# Point mutations in a minibinder against a bacterial RNase H type-1 domain-containing protein

The target is a bacterial RNase H type-1 domain-containing protein.

Target sequence: MNELELYVDGASKGNPGPAGVGVVICRGKETVKNISSYIGKNTNNAAEYTALIYALEEALALKADKLKIYTDSELVYRQIRQEYKVKNPVIAGLYARARRLMQAFRDVSVVYIPRGENRGADKLANLAVKNALGPAGLVR

Starting binder sequence: DDAEFDIFSVLVQHFDPSVTDEQLRRFFSLYMAGKIEEAKAAVAEELPGESDRELRLINKFFEEN

Predicted starting complex, target first:
Amino acid sequence: MNELELYVDGASKGNPGPAGVGVVICRGKETVKNISSYIGKNTNNAAEYTALIYALEEALALKADKLKIYTDSELVYRQIRQEYKVKNPVIAGLYARARRLMQAFRDVSVVYIPRGENRGADKLANLAVKNALGPAGLVR
Amino acid sequence: DDAEFDIFSVLVQHFDPSVTDEQLRRFFSLYMAGKIEEAKAAVAEELPGESDRELRLINKFFEEN
């Protein structure tokens, strides 16, 4: 079966501020896709959810059956597991989109991990912001 | 197959909620018949509001084994 591991992270410079998403997709021990994408002005939590959505979109295109999703966002982890209510309207929209995408897969699990264990996705998210803000570290 | 069509439908509906069941079935039947370039062309023509990224992902679905 086509099982994928999805590492997702959102980054923003300010809350809200210039934001990026980072995604690393693995099949077994092989990295099959990296995503580094600037997504404009967003809050930290919106960036985290957008990273999840981008990962799910790729997984659909790759025709995955089973997903294991790794996030260092406790909010995303708890909300996807329906342990936390989704009150913020912007997050509720992103949550609904993520849930609809997740329904396409035979099996989906979400795992909460420390940021130090999500370094690949973290680097990609921050790179997207850095690249969008101009040459060579004009940002602080 | 039914599982593959479901994945395709979710992907396309996610990018364009106005897509009809008739369109989805037509795009998918071209894909199942091996008419990959025709499937890509039909999507691009009938769903013109899609971004380059969104079209690339739909095309990737058509190309993935």

All structures and binding outcomes here are computed predictions, with no experimental measurement behind them.

## 1. Isoleucine in place of Leu11

Isoleucine in place of the binder's Leu11 weakens predicted affinity. Leucine, on helix 1, rests against target Leu60 and Ala61, whereas isoleucine reaches only Leu60. Binder Val10 and His14 also lose packing with target Leu101 and Arg97, respectively, although binder Leu57 picks up target Glu57. Branching nearer the backbone may suit this surface less well. The starting binder remains the parent sequence.

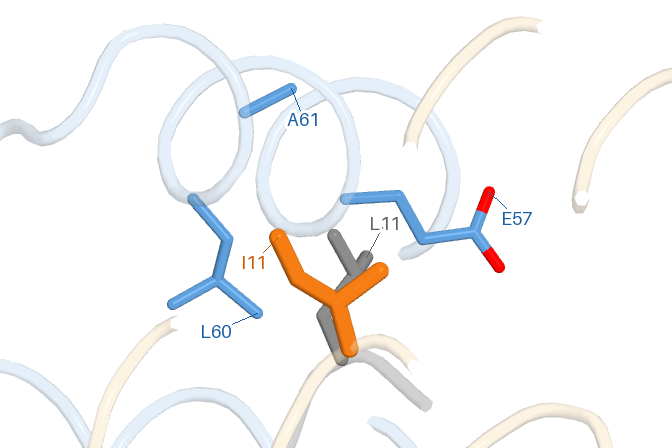
Isoleucine (orange) in place of Leu11 (gray), with target Glu57, Leu60 and Ala61 in blue. These views use one predicted model apiece and draw its polar contacts as dashes; the text follows the consensus of the predictions, so the two can differ.

## 2. Tyrosine in place of Phe61

The expected effect of tyrosine in place of Phe61 is strongly detrimental. From helix 4, either ring lies against target Ala61 and Lys63, and a backbone hydrogen bond to Lys63 persists. Elsewhere, binder Glu4 loses its salt bridge to that lysine, and binder His14 its packing with target Arg97. The hydroxyl may be hard to accommodate, though the local contacts do not explain so large a penalty. Phe61 stays.

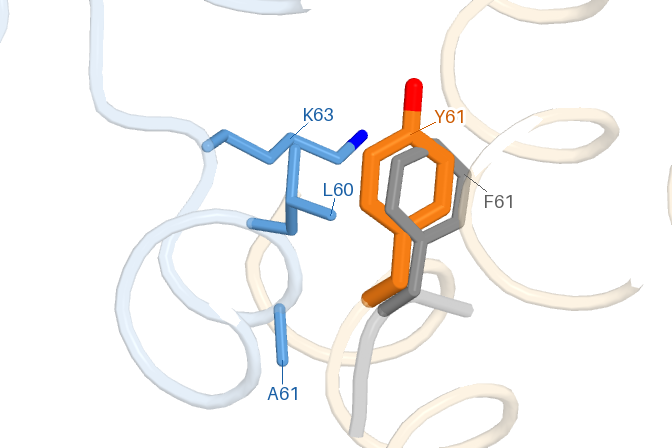
Tyrosine in place of Phe61, beside target Leu60, Ala61 and Lys63.

## 3. Threonine in place of Glu64

The design with threonine in place of Glu64 is predicted to bind more tightly. This loop residue near the binder's C-terminus keeps its contacts with target Leu62 and Lys63, including a backbone hydrogen bond to Lys63, and adds a hydrogen bond to the backbone of target Ala61. A short hydroxyl-bearing side chain plausibly fastens the loop better. Binder Arg56 also gains a salt bridge to target Glu58, while approaching the like charge of target Lys33. Thr64 joins the parent sequence.

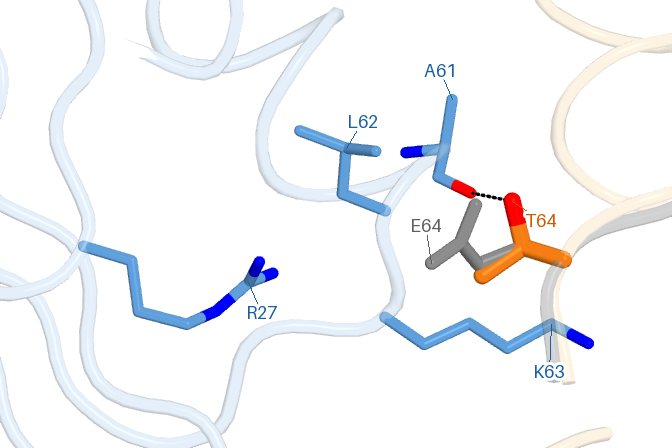
Threonine in place of Glu64, with target Arg27, Ala61, Leu62 and Lys63.

## 4. Aspartate in place of Phe61

Compared with the parent sequence, aspartate in place of Phe61 produces far looser predicted binding. The binder can no longer be placed reliably, so there are no new contacts to read. Presumably a small carboxylate cannot cover target Ala61 and Lys63 as the ring does, and is costly to remove from water. The mutation is dropped.

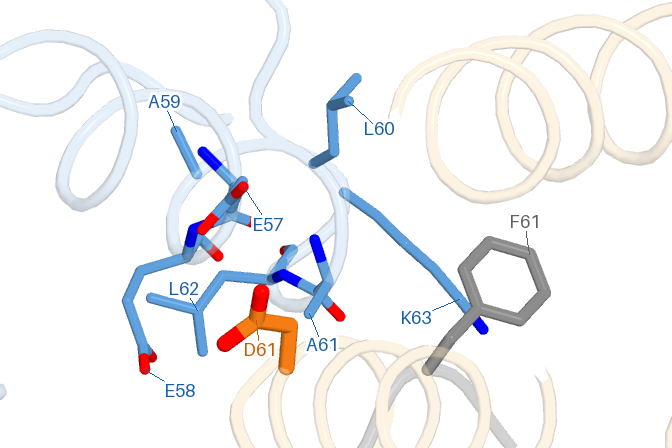
Aspartate in place of Phe61, laid onto the parent's pose, with target residues Glu57 through Lys63.

## 5. Methionine in place of Phe61

The variant with methionine in place of Phe61 is modelled to bind much less tightly than the parent sequence. Methionine still touches target Ala61 and Lys63, but the backbone hydrogen bond to Lys63 goes. That lysine also loses packing from binder Glu4 and a hydrogen bond from binder Tyr31, and binder Thr64 releases the Ala61 backbone. Hydrophobicity alone seems insufficient, and the phenyl ring, which is retained, may help organize its neighbors.

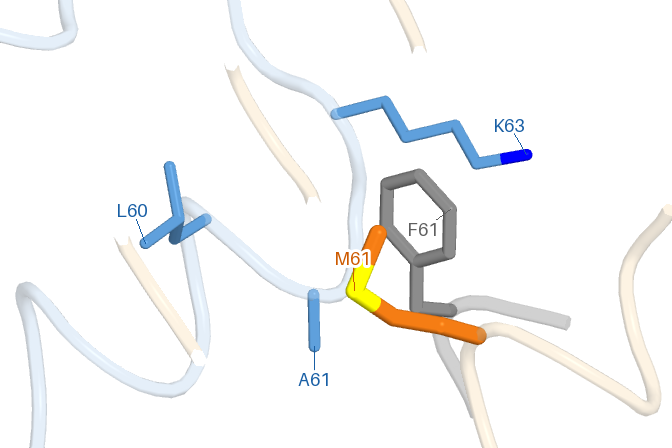
Methionine in place of Phe61, near target Leu60, Ala61 and Lys63.

## 6. Lysine in place of Arg56

Carrying lysine in place of Arg56, the modelled complex appears about as stable as the parent's. The helix 4 arginine pairs with target Glu58 but sits near target Lys33. Lysine makes no persistent contact, while binder Lys60 gains packing against Glu58. Losing an attraction and a repulsion together may roughly cancel out. Arg56 is kept.

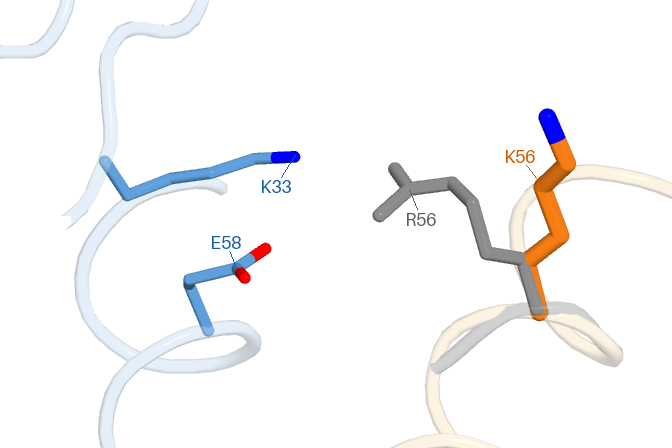
Lysine in place of Arg56, with target Lys33 and Glu58.

## 7. Leucine in place of Glu50

Leucine in place of Glu50 improves predicted affinity. Neither side chain at this binder loop position engages the target consistently, so the contacts do not explain the gain. An indirect effect through loop conformation or net charge is possible. Leu50 is carried forward alongside Thr64.

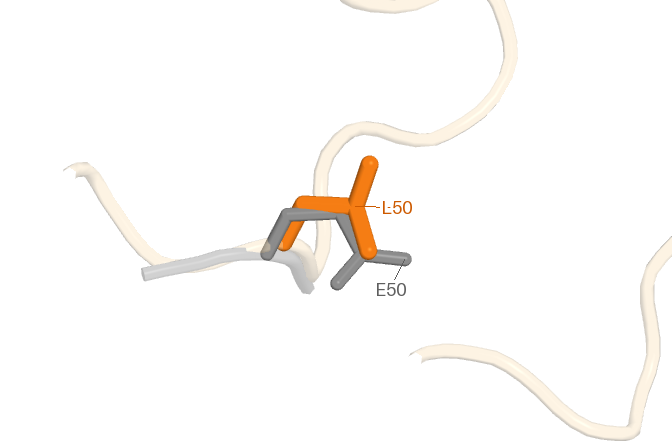
Leucine in place of Glu50, with no target residue close enough to draw.

## 8. Tryptophan in place of Val10

The computed effect of tryptophan in place of Val10 is a large loss of affinity. Valine on helix 1 fits against target Leu101 and Ala104. The indole keeps Ala104 but trades Leu101 for target Arg100 and Gln103, suggesting that it is too bulky for valine's space. Target Ala61 gains contact with binder Leu57 but loses its hydrogen bond from binder Thr64. Val10 stays.

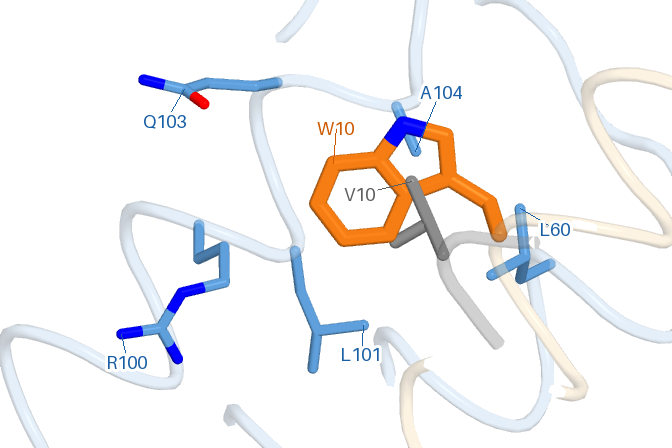
Tryptophan in place of Val10, among target Leu60, Arg100, Leu101, Gln103 and Ala104.

## 9. Isoleucine in place of Leu11, with Leu50 and Thr64

The design containing isoleucine in place of Leu11, now on the updated parent sequence, is predicted to bind more loosely. This time both isomers touch target Leu60 and Ala61, so a lost Ala61 contact cannot account for both results. A finer preference for leucine's shape seems likelier, and leucine is retained.

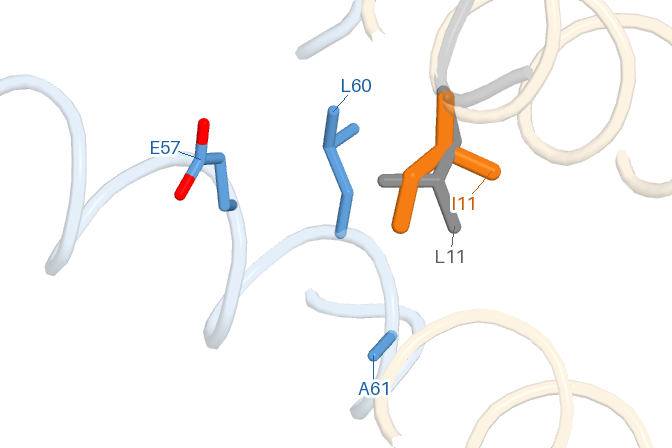
Isoleucine in place of Leu11, beside target Glu57, Leu60 and Ala61.

## 10. Tyrosine in place of Arg53

Tyrosine in place of Arg53 produces predicted binding roughly equivalent to the parent's. From helix 4, arginine leans on target Tyr54 and forms a salt bridge with target Glu57. Tyrosine gives up Tyr54 but both lies against Glu57 and hydrogen-bonds to it, apparently an even exchange. The parent sequence keeps Arg53.

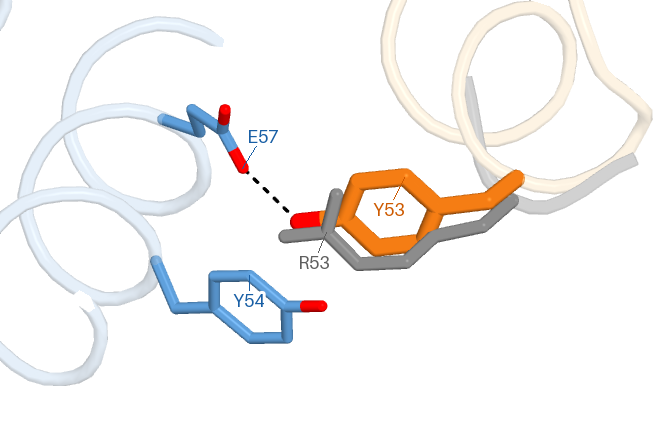
Tyrosine in place of Arg53, with target Tyr54 and Glu57.

## 11. Lysine in place of Leu11

The variant with lysine in place of Leu11 is expected to bind far less tightly than the parent sequence. No trustworthy bound arrangement emerges. The likely difficulty is putting a charge where leucine meets the nonpolar side chains of target Leu60 and Ala61. This mutation is set aside.

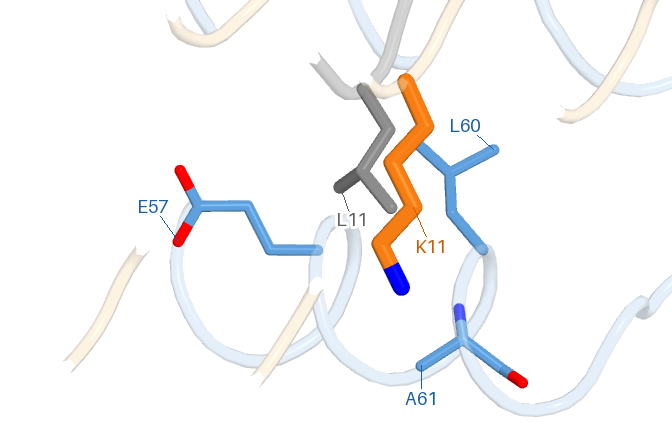
Lysine in place of Leu11, with target Glu57, Leu60 and Ala61.

## 12. Glutamine in place of Ile7

With glutamine in place of Ile7, the computed complex appears more stable than the parent's. Isoleucine on helix 1 contacts only target Leu60. Glutamine preserves that contact, reaches target Ala104, and hydrogen-bonds to the backbones of target Ala64 and Ala104. Its methylenes probably supply the packing while its amide satisfies main-chain groups that isoleucine cannot. Binder His14 also gains a backbone hydrogen bond to target Arg97. Gln7 enters the parent sequence.

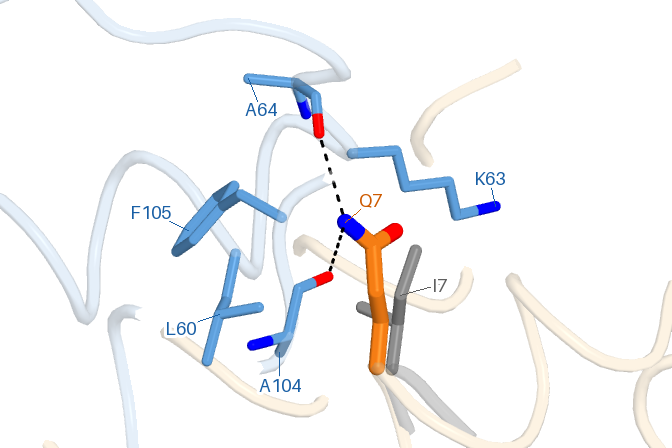
Glutamine in place of Ile7, among target Leu60, Lys63, Ala64, Ala104 and Phe105.

## 13. Leucine in place of Glu4

Leucine in place of Glu4 leaves predicted affinity essentially as it is. This helix 1 position still lies against target Lys63, but the salt bridge disappears, as does packing between that lysine and binder Thr64. The charge pair thus seems dispensable here, though Glu4 is kept.

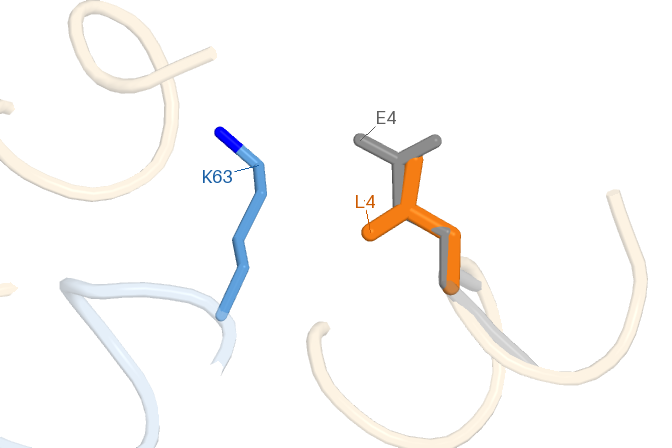
Leucine in place of Glu4, beside target Lys63.

## 14. Alanine in place of Asp2

No appreciable effect on affinity is expected from alanine in place of Asp2. At the start of helix 1, neither residue has a lasting contact with the target, which fits the neutral result. The parent sequence is unchanged.

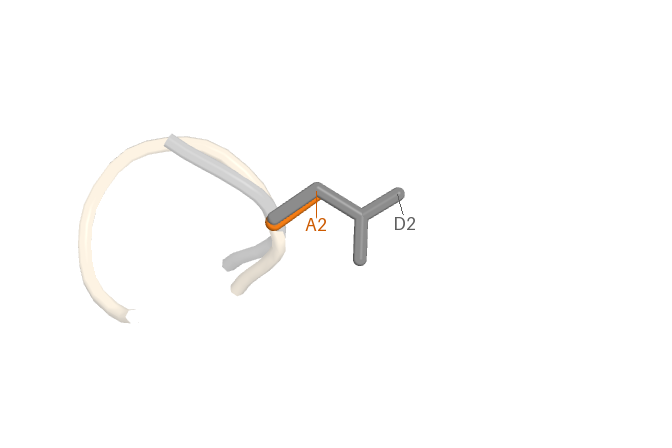
Alanine in place of Asp2, with no target residue near enough to show.

## 15. Phenylalanine in place of Tyr31

The design containing phenylalanine in place of Tyr31 is predicted to bind about as tightly as before. Tyrosine reaches from helix 2 to hydrogen-bond with target Lys63, and without the hydroxyl the ring only grazes it. That bond appears to add little, perhaps because water can replace it. Tyr31 remains.

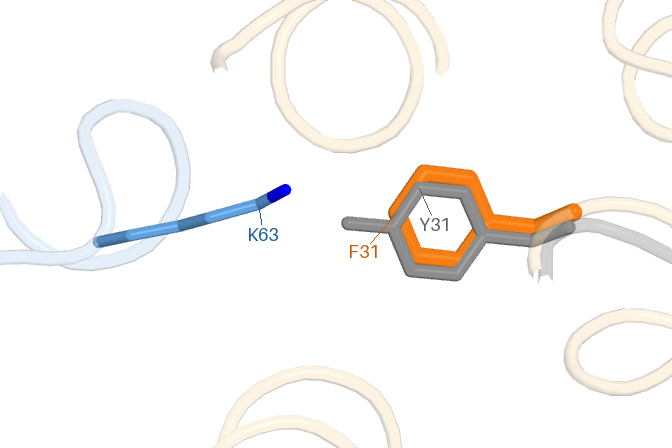
Phenylalanine in place of Tyr31, near target Lys63.

## 16. Serine in place of Arg56

Relative to the parent sequence, serine in place of Arg56 produces much the same computed binding. In this background the helix 4 arginine already lacks a stable target contact, and serine makes none either, so there is probably little to lose. The mutation is not carried forward.

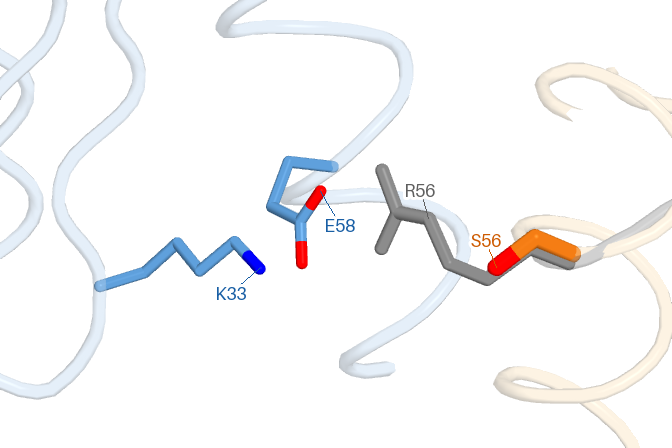
Serine in place of Arg56, with target Lys33 and Glu58.

## The resulting design and what the target favors

The best design combines glutamine in place of Ile7, leucine in place of Glu50 and threonine in place of Glu64. Its interface is modelled with confidence, and it is predicted to bind far better than the starting binder.

Final sequence: DDAEFDQFSVLVQHFDPSVTDEQLRRFFSLYMAGKIEEAKAAVAEELPGLSDRELRLINKFFETN

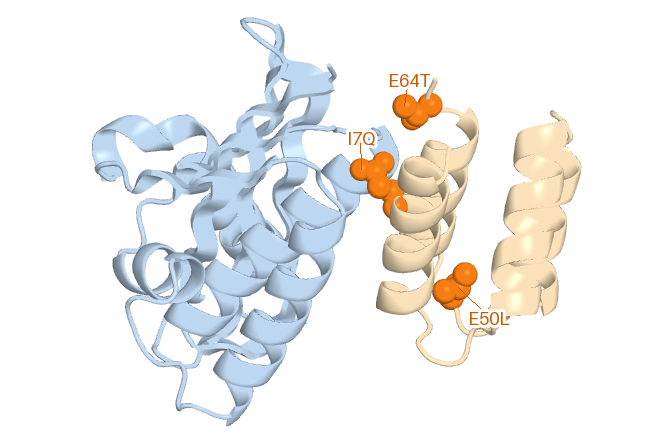
The whole final complex, with the target pale blue, the binder pale orange and the side chains that differ from the start as orange spheres.

The predictions favor closely fitted nonpolar side chains on binder helices 1 and 4: phenylalanine at 61 against target Ala61 and Lys63, leucine at 11 against target Leu60, and a compact valine at 10 against target Leu101 and Ala104. Around these, they favor neutral polar residues that hydrogen-bond to the target's backbone, namely glutamine at 7 and threonine at 64. Leucine is also preferred to glutamate at binder position 50, for reasons the contacts leave open.

Binder His14 and Phe15 contact target Glu57, and binder Leu57 and Lys60 contact target Glu58, but none is varied, so their preferences are unknown. Binder positions 2, 4, 31, 53 and 56 tolerate the individual mutations tried, even where a salt bridge or hydrogen bond is lost. What the predictions argue against is bulk like tryptophan at 10, isoleucine or a charged lysine at 11, and tyrosine, methionine or aspartate at 61.